# Fitting a minibinder to an XkdX family protein

This site on the XkdX family protein from Eubacteriales posed a mixed chemical problem. A binder had to cover a hydrophobic helix face while also satisfying a neighboring surface where aromatic rings lay among charged groups, which are costly to bury without partners. All structures and binding effects here were computed, not measured, and may be mistaken.

Target sequence: MGRTFEEIQAMAADPWSNDACRGYVIWAMENCGFKPPEIKQVVAELYTVFDFKTIEEAASHYYESSF

Starting minibinder: SPPPPTPAQRALRSSYLGEIDSKLAEVRRKVAEIAARSGDRGRVRANQEMLRGFEAHVGRLSVETEASDLRKAIRMLEIALSDLSQ

This is the structural model for those sequences.
């Protein structure tokens, strides 16, 4: 029944990627006409938010928002 | 490149690192307990190999590690503890 470290690592794998999410935000902001300094500020804030909020909390935040 | 962690981020990450250290110590204890009681040498060797993987992985973690990766390490240790309890 014992699993290897590699098997456990695969089981804990998260399809979420903080880098991928930051990439999507960069594309979205570019498409909306935001300037590079504004995008840089938002990307830096994502580093902070990702530390303090989980994926589940973020989903609830959007679901409960007016956006 | 990622910005340096703020004091608040360092505090959060340190709290996760403390939890990781505590769970790794528990994994070490369970591996040792099984090694002392089990006649199944294959299981004992497999557990020790798994533990070596965790030691190496945890050794690479620090306050520079994003909290999401630290939470993943906690989930991994929880899976290992569950396996060792069976």

The binder had 86 residues and three helices. Helices 2 and 3 covered target F5 and I8, while helix 1 and the loop before helix 3 met the region around target Y47 and D51. Each mutant was made from, and compared with, the best design so far, called the working design. Residues belong to the binder unless labeled as the target's.

## 1. M50Y and M76R

M50 in helix 2 rested against target F5, and M76 in helix 3 against target F5, I8 and Q9. In this model, the substitutions appeared to leave the binder far worse at binding, and they were dropped. No reliable pose emerged. Arginine may have brought charge into a hydrophobic patch, or tyrosine may have crowded it.

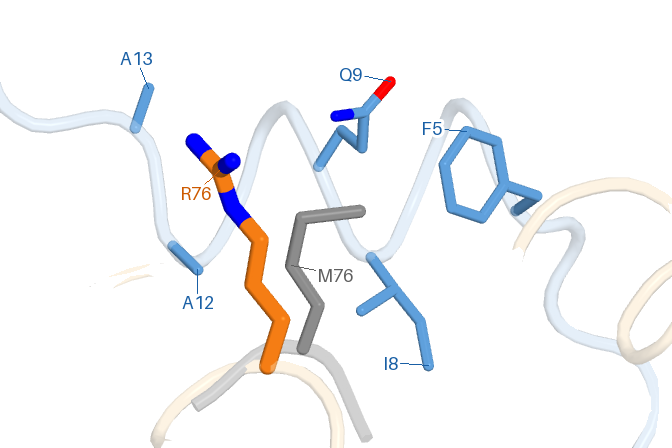
M76R near target F5, I8 and Q9, with the old side chain gray, the new one orange and target residues blue. Here and below, any dashes link polar atoms that lie close in one sampled model; the text goes by what most predictions agree on, which may be fewer bonds.

## 2. D83Q and Q86M

D83 in helix 3 formed a salt bridge with target R3 and hydrogen-bonded to its backbone, while terminal Q86 grazed target M1. The predicted complex stayed about as strong as before, and neither substitution was kept. Q83 retained the hydrogen bond and lay against target G2 and R3, perhaps offsetting the lost salt bridge. M86 found no lasting partner.

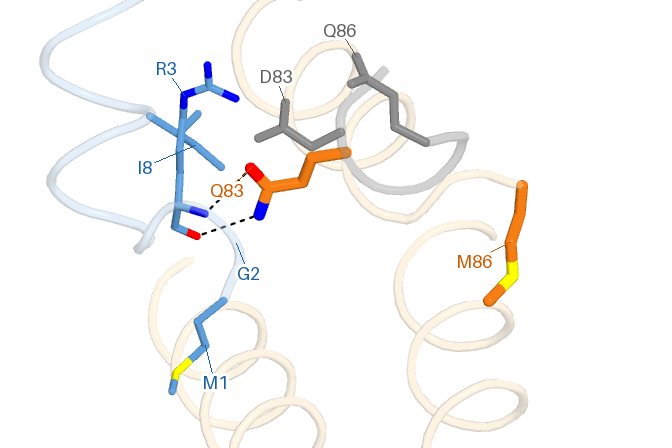
D83Q and Q86M near target M1, G2 and R3.

## 3. L12Y, F54Y and H57R

L12 in helix 1 touched target D51 and F52. In helix 2, F54 touched target F5 and I8, and H57 touched target F5. With these substitutions, the binder likely ranked far below the working design, which stood. The mutant could not be placed reliably, possibly because larger, more polar side chains fitted these contacts poorly.

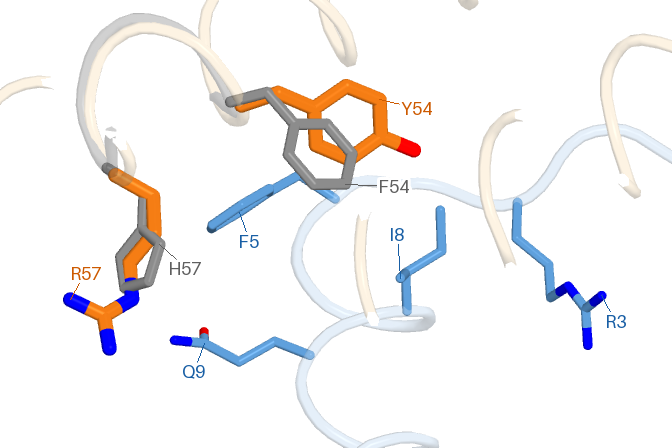
F54Y and H57R, laid onto the earlier pose, near target F5 and I8.

## 4. A8R, S68F and S82A

A8 in helix 1 grazed target F52. In helix 3, S68 hydrogen-bonded to target N18, and S82 had no regular partner. With these substitutions in place, the target was predicted to be engaged about as well as before, and none was retained. R8 leaned on target F52 and F68 on target D14 and W16, while A82 stayed free. The added packing may only have balanced the lost hydrogen bond.

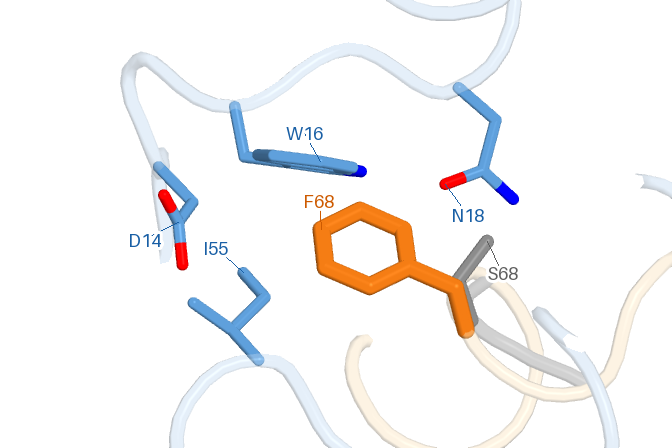
S68F among target D14, W16, N18 and I55.

## 5. Q9F and I79V

Q9 in helix 1 hydrogen-bonded to target D51 and the target Y47 backbone, and I79 in helix 3 touched target I8 and M11. In the model, the pair left binding no better or worse and was not adopted. F9 made no lasting contact, V79 reached only target I8, and P2 and P3 left target Y47. New hydrogen bonds from S1 to target Y62 and F67, and a salt bridge from R75 to target D14, may have compensated.

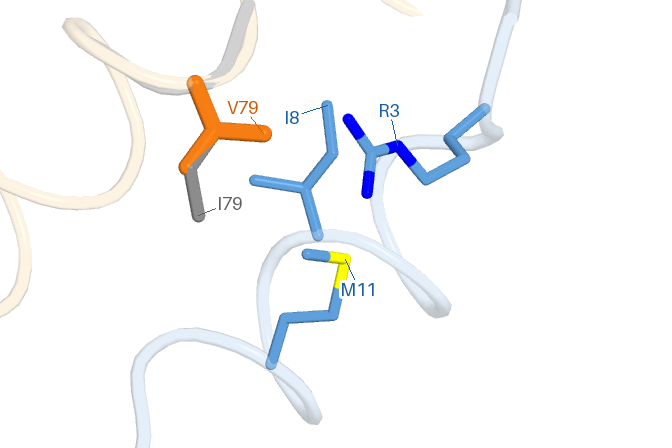
I79V near target I8 and M11, with the old binder laid onto the new pose.

## 6. G42A, H57F and S68F

G42 in helix 2 had no regular target contact, H57 touched target F5, and S68 hydrogen-bonded to target N18. Owing to these substitutions, the predicted complex strengthened, and this became the working design. F57 met target F5, and F68 covered target D14, W16 and I55. Phenylalanine plausibly suited these aromatic neighbors, while A42, still without a partner, may have steadied its helix. No single substitution could be credited.

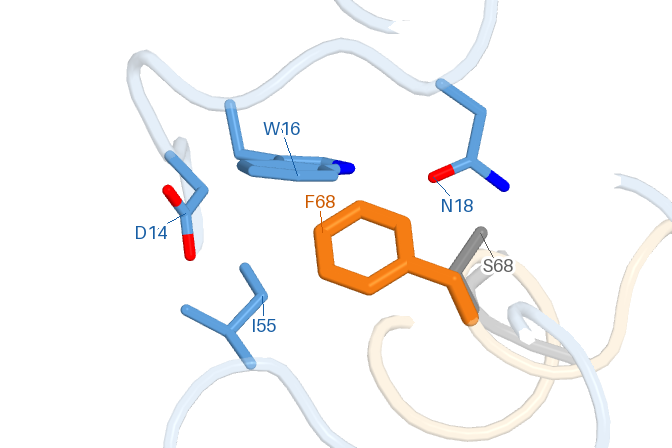
S68F beside target D14, W16 and I55.

## 7. D21R and G53E

D21 in helix 1 lacked a steady target partner, and G53 in helix 2 just brushed target F5. This mutant likely ranked below the working design and was discarded. R21 stayed free, E53 pressed against target F5, and E66 lost its packing against target N18. A carboxylate beside a phenyl ring probably gave up water for little return.

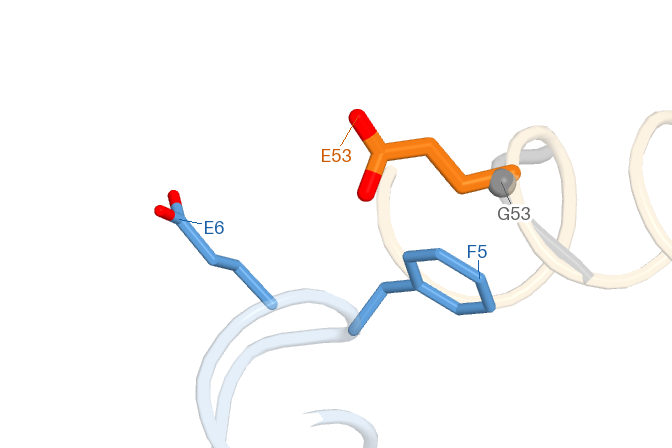
G53E near target F5 and E6, with the old binder laid onto the new pose.

## 8. F54L and E66Y

F54 touched target F5 and I8. Loop residue E66 formed a salt bridge with target R22, hydrogen-bonded to target N18 and touched target Y47, though it lay near the like charges of target D19 and D51. With both replaced, predicted engagement was worse, so the working design stood. The pose shifted, L54 reached only target F5, and Y66 held nothing steadily. The glutamate's polar bonds may have outweighed its repulsions.

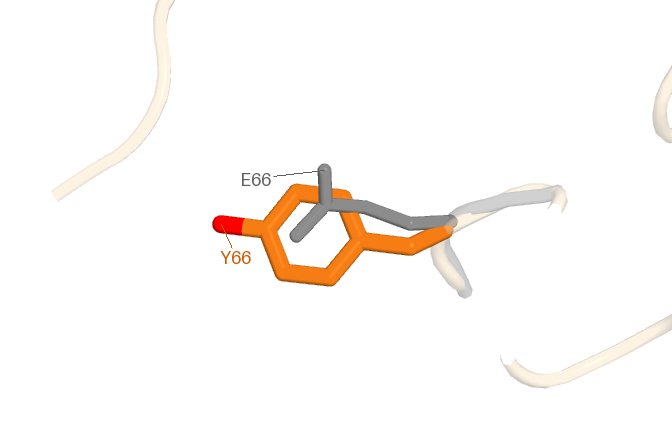
E66Y, with the old binder laid onto the new pose and no target residue close enough to draw.

## 9. G18A, G53E and K72Q

G18 in helix 1 had no regular target contact, G53 brushed target F5, and K72 in helix 3 grazed target A12 and D14. In this model, the mutant appeared worse at binding and was set aside. A18 stayed free, Q72 hydrogen-bonded to the target A12 backbone, and E53 again met target F5. Shared with mutant 7, G53E was the natural suspect.

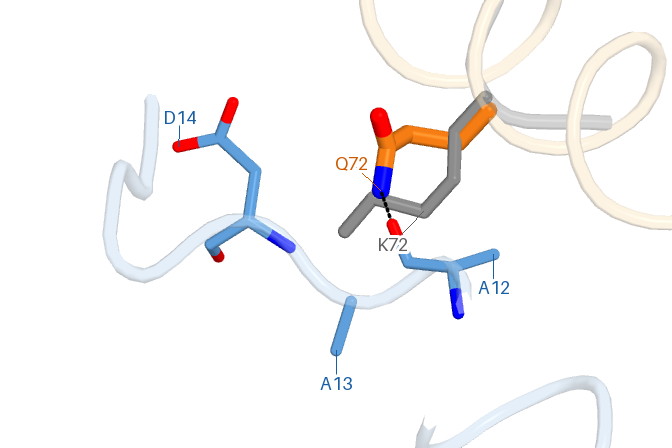
K72Q near target A12, A13 and D14.

## 10. A8R and K72Q

A8 only skimmed target F52, as K72 did target A12 and D14. Owing to this pair, the modelled complex strengthened, and both were carried forward. R8 lay against target F52 and Q72 bonded to the target A12 backbone, although M76 lost touch with target A12. Arginine's reach and glutamine's amide may each have firmed up a marginal contact, but neither was tested alone.

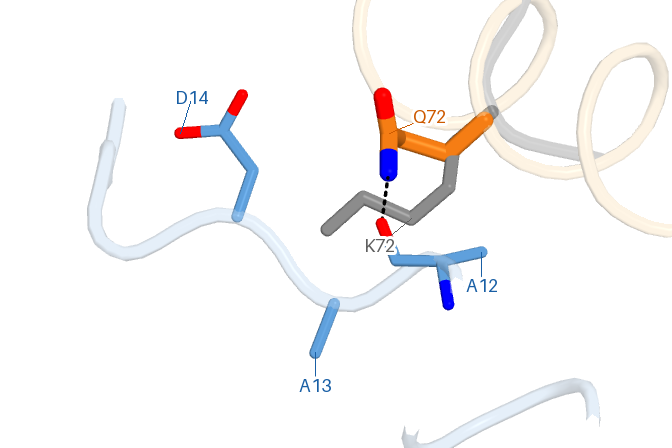
K72Q alongside target A12, A13 and D14.

## 11. M50V, G53Y and E66Y

M50 now lightly touched target R3, T4, F5 and I8, G53 brushed target F5, and E66 bonded to target N18 and R22. With these substitutions, the binder likely ranked far below the working design and was dropped. V50 met target T4 and Y53 met target F5, but Y66 had no lasting partner. Lost polar bonds and crowding at position 53 were both plausible causes.

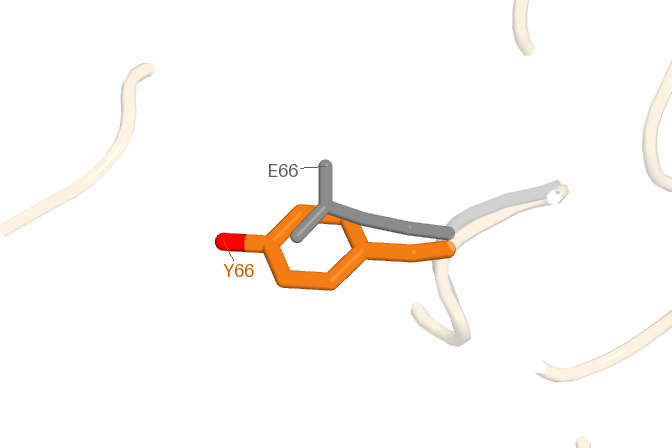
E66Y, with the old binder overlaid on the new pose and no target residue within drawing range.

## 12. A46S and L77A

Neither A46 in helix 2 nor L77 in helix 3 consistently touched the target. With the substitutions in place, the target was predicted to be engaged better, making this the working design. S46 grazed target G2, and A77 stayed free. M50 settled against target T4 and I8, while F54 left target I8 and D83 lost its hydrogen bond to target R3. The helices may have repacked, but the contacts did not clearly explain the gain.

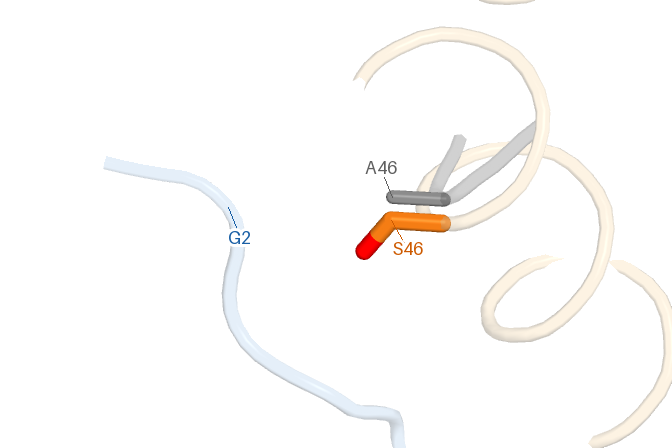
A46S near target G2.

## 13. Q9F and R13P

In helix 1, Q9 hydrogen-bonded to target Y47 and D51, and R13 formed a salt bridge with target D51. In this model, the pair left the binder far worse at binding and was rejected. Neither new residue held the target, the pose moved, and P2, P3 and R8 lost their packing. Since mutant 5 had tolerated Q9F, suspicion fell on proline, which removed a charge and tends to disrupt helices.

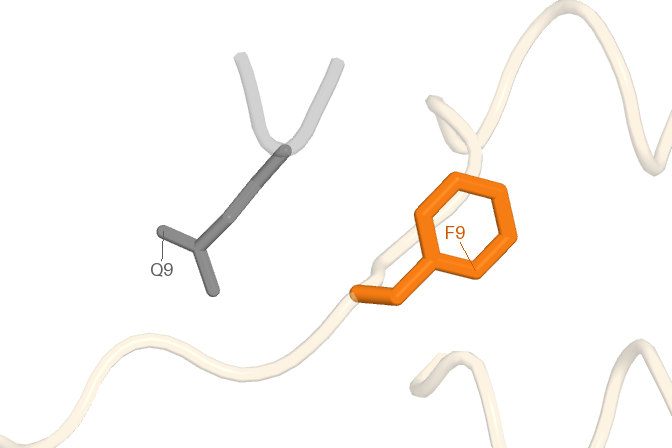
Q9F, with the old binder laid onto the new pose and no target residue near enough to show.

## 14. P3F, R8W and A67Y

P3 in the N-terminal loop touched target Y47, and R8 touched target F52. A67, starting helix 3, sat against target D51 and bonded to it through its own backbone. Owing to these substitutions, the predicted complex weakened greatly, and none was kept. The new rings found no steady partners, and L12 lost target D51, suggesting that the added bulk did not fit.

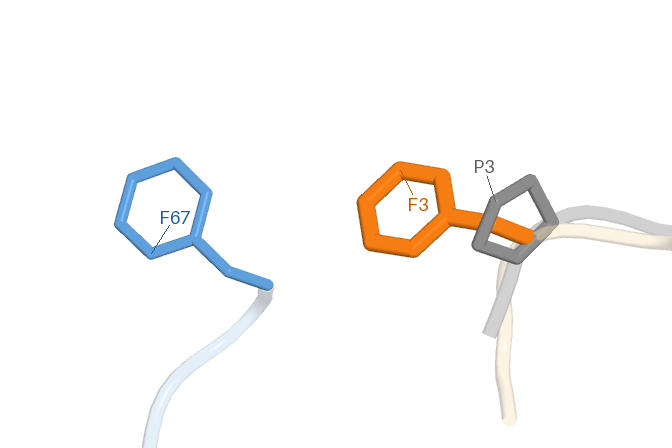
P3F near target F67, with the old binder laid onto the new pose.

## 15. G53E and E78Q

G53 brushed target F5, while E78 in helix 3 had no regular target contact. The mutant likely ranked far below the working design, which was retained. E53 again pressed on target F5, Q78 stayed free, and R75 replaced Q72 in bonding to the target A12 backbone. Charge or bulk at position 53 again seemed the likeliest cause.

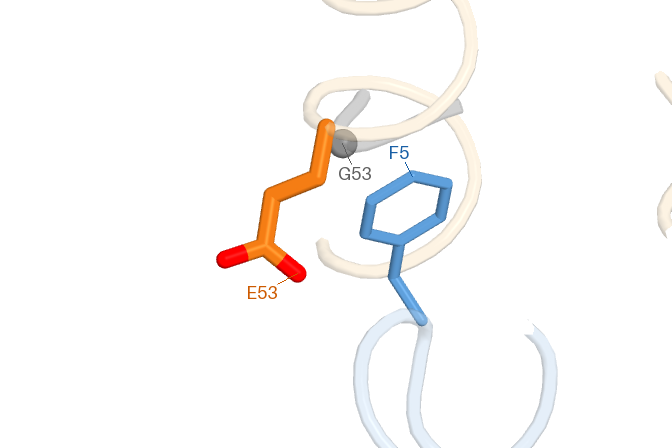
G53E beside target F5.

## 16. A67M, R71E and R75A

In helix 3, the A67 backbone hydrogen-bonded to target D51, R71 bonded to that residue's backbone, and R75 touched target A12. With these replaced, predicted engagement was far worse, and the mutant was discarded. M67 preserved alanine's contacts, but E71 lost its hold, A75 only grazed target A12, and Q72 lost its hydrogen bond. Reversing a charge beside acidic target D51 was probably costly.

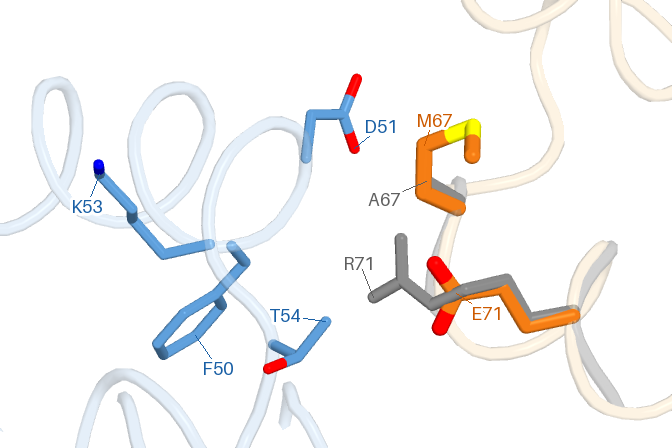
R71E and A67M near target F50, D51 and K53.

## 17. S14A and E78Q

Neither S14 in helix 1 nor E78 had a steady target partner. In this model, the substitutions left binding about the same and were not adopted. Both new residues stayed free, while R75 gained a hydrogen bond to the target A12 backbone. The apparent tolerance of E78Q further implicated G53E in mutant 15.

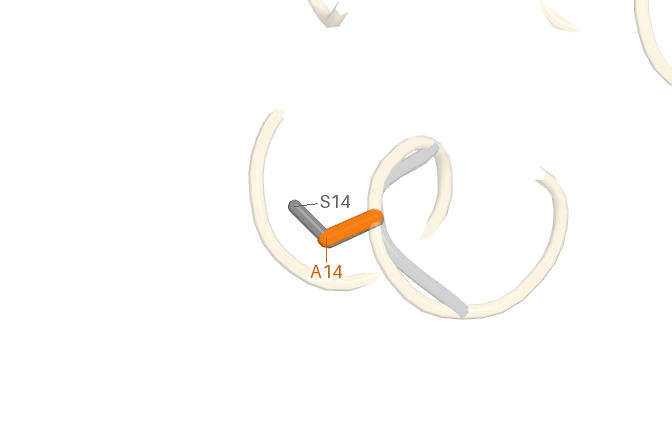
S14A, with no target residue close enough to draw.

## 18. P2W, R13W and Q72V

Loop residue P2 touched target Y47, R13 paired with target D51, and Q72 bonded to the target A12 backbone. Owing to these substitutions, the computed complex weakened greatly, so the working design stood. W2 met target F67, V72 merely touched target A12, and W13 had no lasting contact. P3, R8 and Q9 also lost contacts, suggesting that the salt bridge had helped position helix 1.

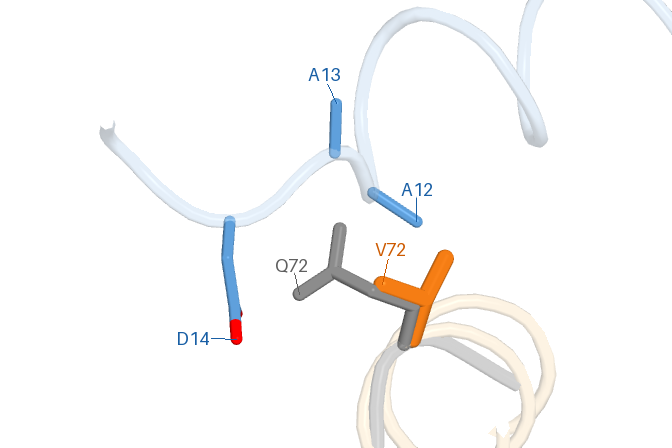
Q72V near target A12, A13 and D14, with the old binder laid onto the new pose.

## 19. F57E, V58T and D83L

F57 rested on target F5, its neighbor V58 had no regular target contact, and D83 paired with target R3. With these substitutions, the binder likely ranked below the working design and was not kept. E57 still met target F5, T58 stayed free, and L83 touched target R3 and M11. Since mutant 2 had tolerated losing the salt bridge, charge beside target F5 seemed the likelier problem.

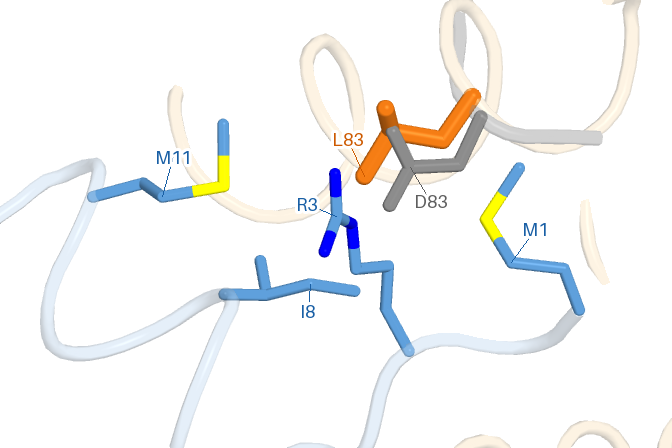
D83L near target R3, I8 and M11.

## What the predictions favor

The best design was mutant 12, predicted to bind far better than the start. It carried A8R, G42A, A46S, H57F, S68F, K72Q and L77A.

Final sequence: SPPPPTPRQRALRSSYLGEIDSKLAEVRRKVAEIAARSGDRARVRSNQEMLRGFEAFVGRLSVETEAFDLRQAIRMAEIALSDLSQ

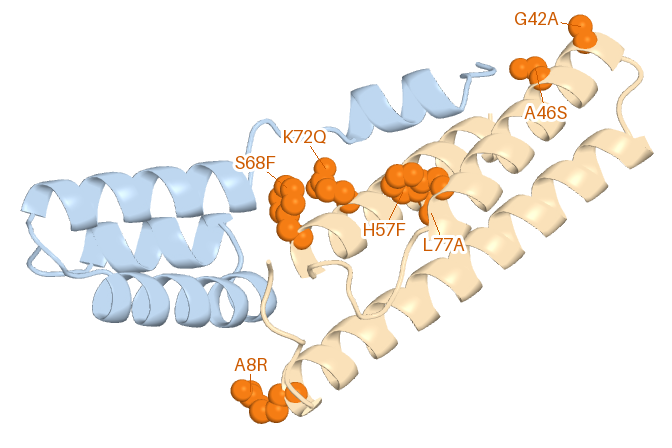
The final complex, with the target pale blue, the binder pale orange and side chains that differ from the start as orange spheres.

The predictions favored a nonpolar cover over target F5, I8 and M11, supplied by M50, F54, F57, M76 and I79, with tiny glycine at position 53. Around target D51, they favored hydrogen-bond donors and positive charge from Q9, R13 and R71, supported by L12 and the A67 backbone. Acidic E66 complemented target R22 and N18.

At the edges, the favored design placed aromatic F68 against target W16, long R8 against target F52, P2 and P3 against target Y47, and the Q72 amide at the target A12 backbone. The D83 salt bridge appeared replaceable.

Because substitutions came in groups, individual roles remain inferences. Still, the predictions argued against charged residues beside target F5, glutamate or tyrosine at position 53, tyrosine at position 66, loss of the arginines near target D51, and several bulky rings added at once on that side.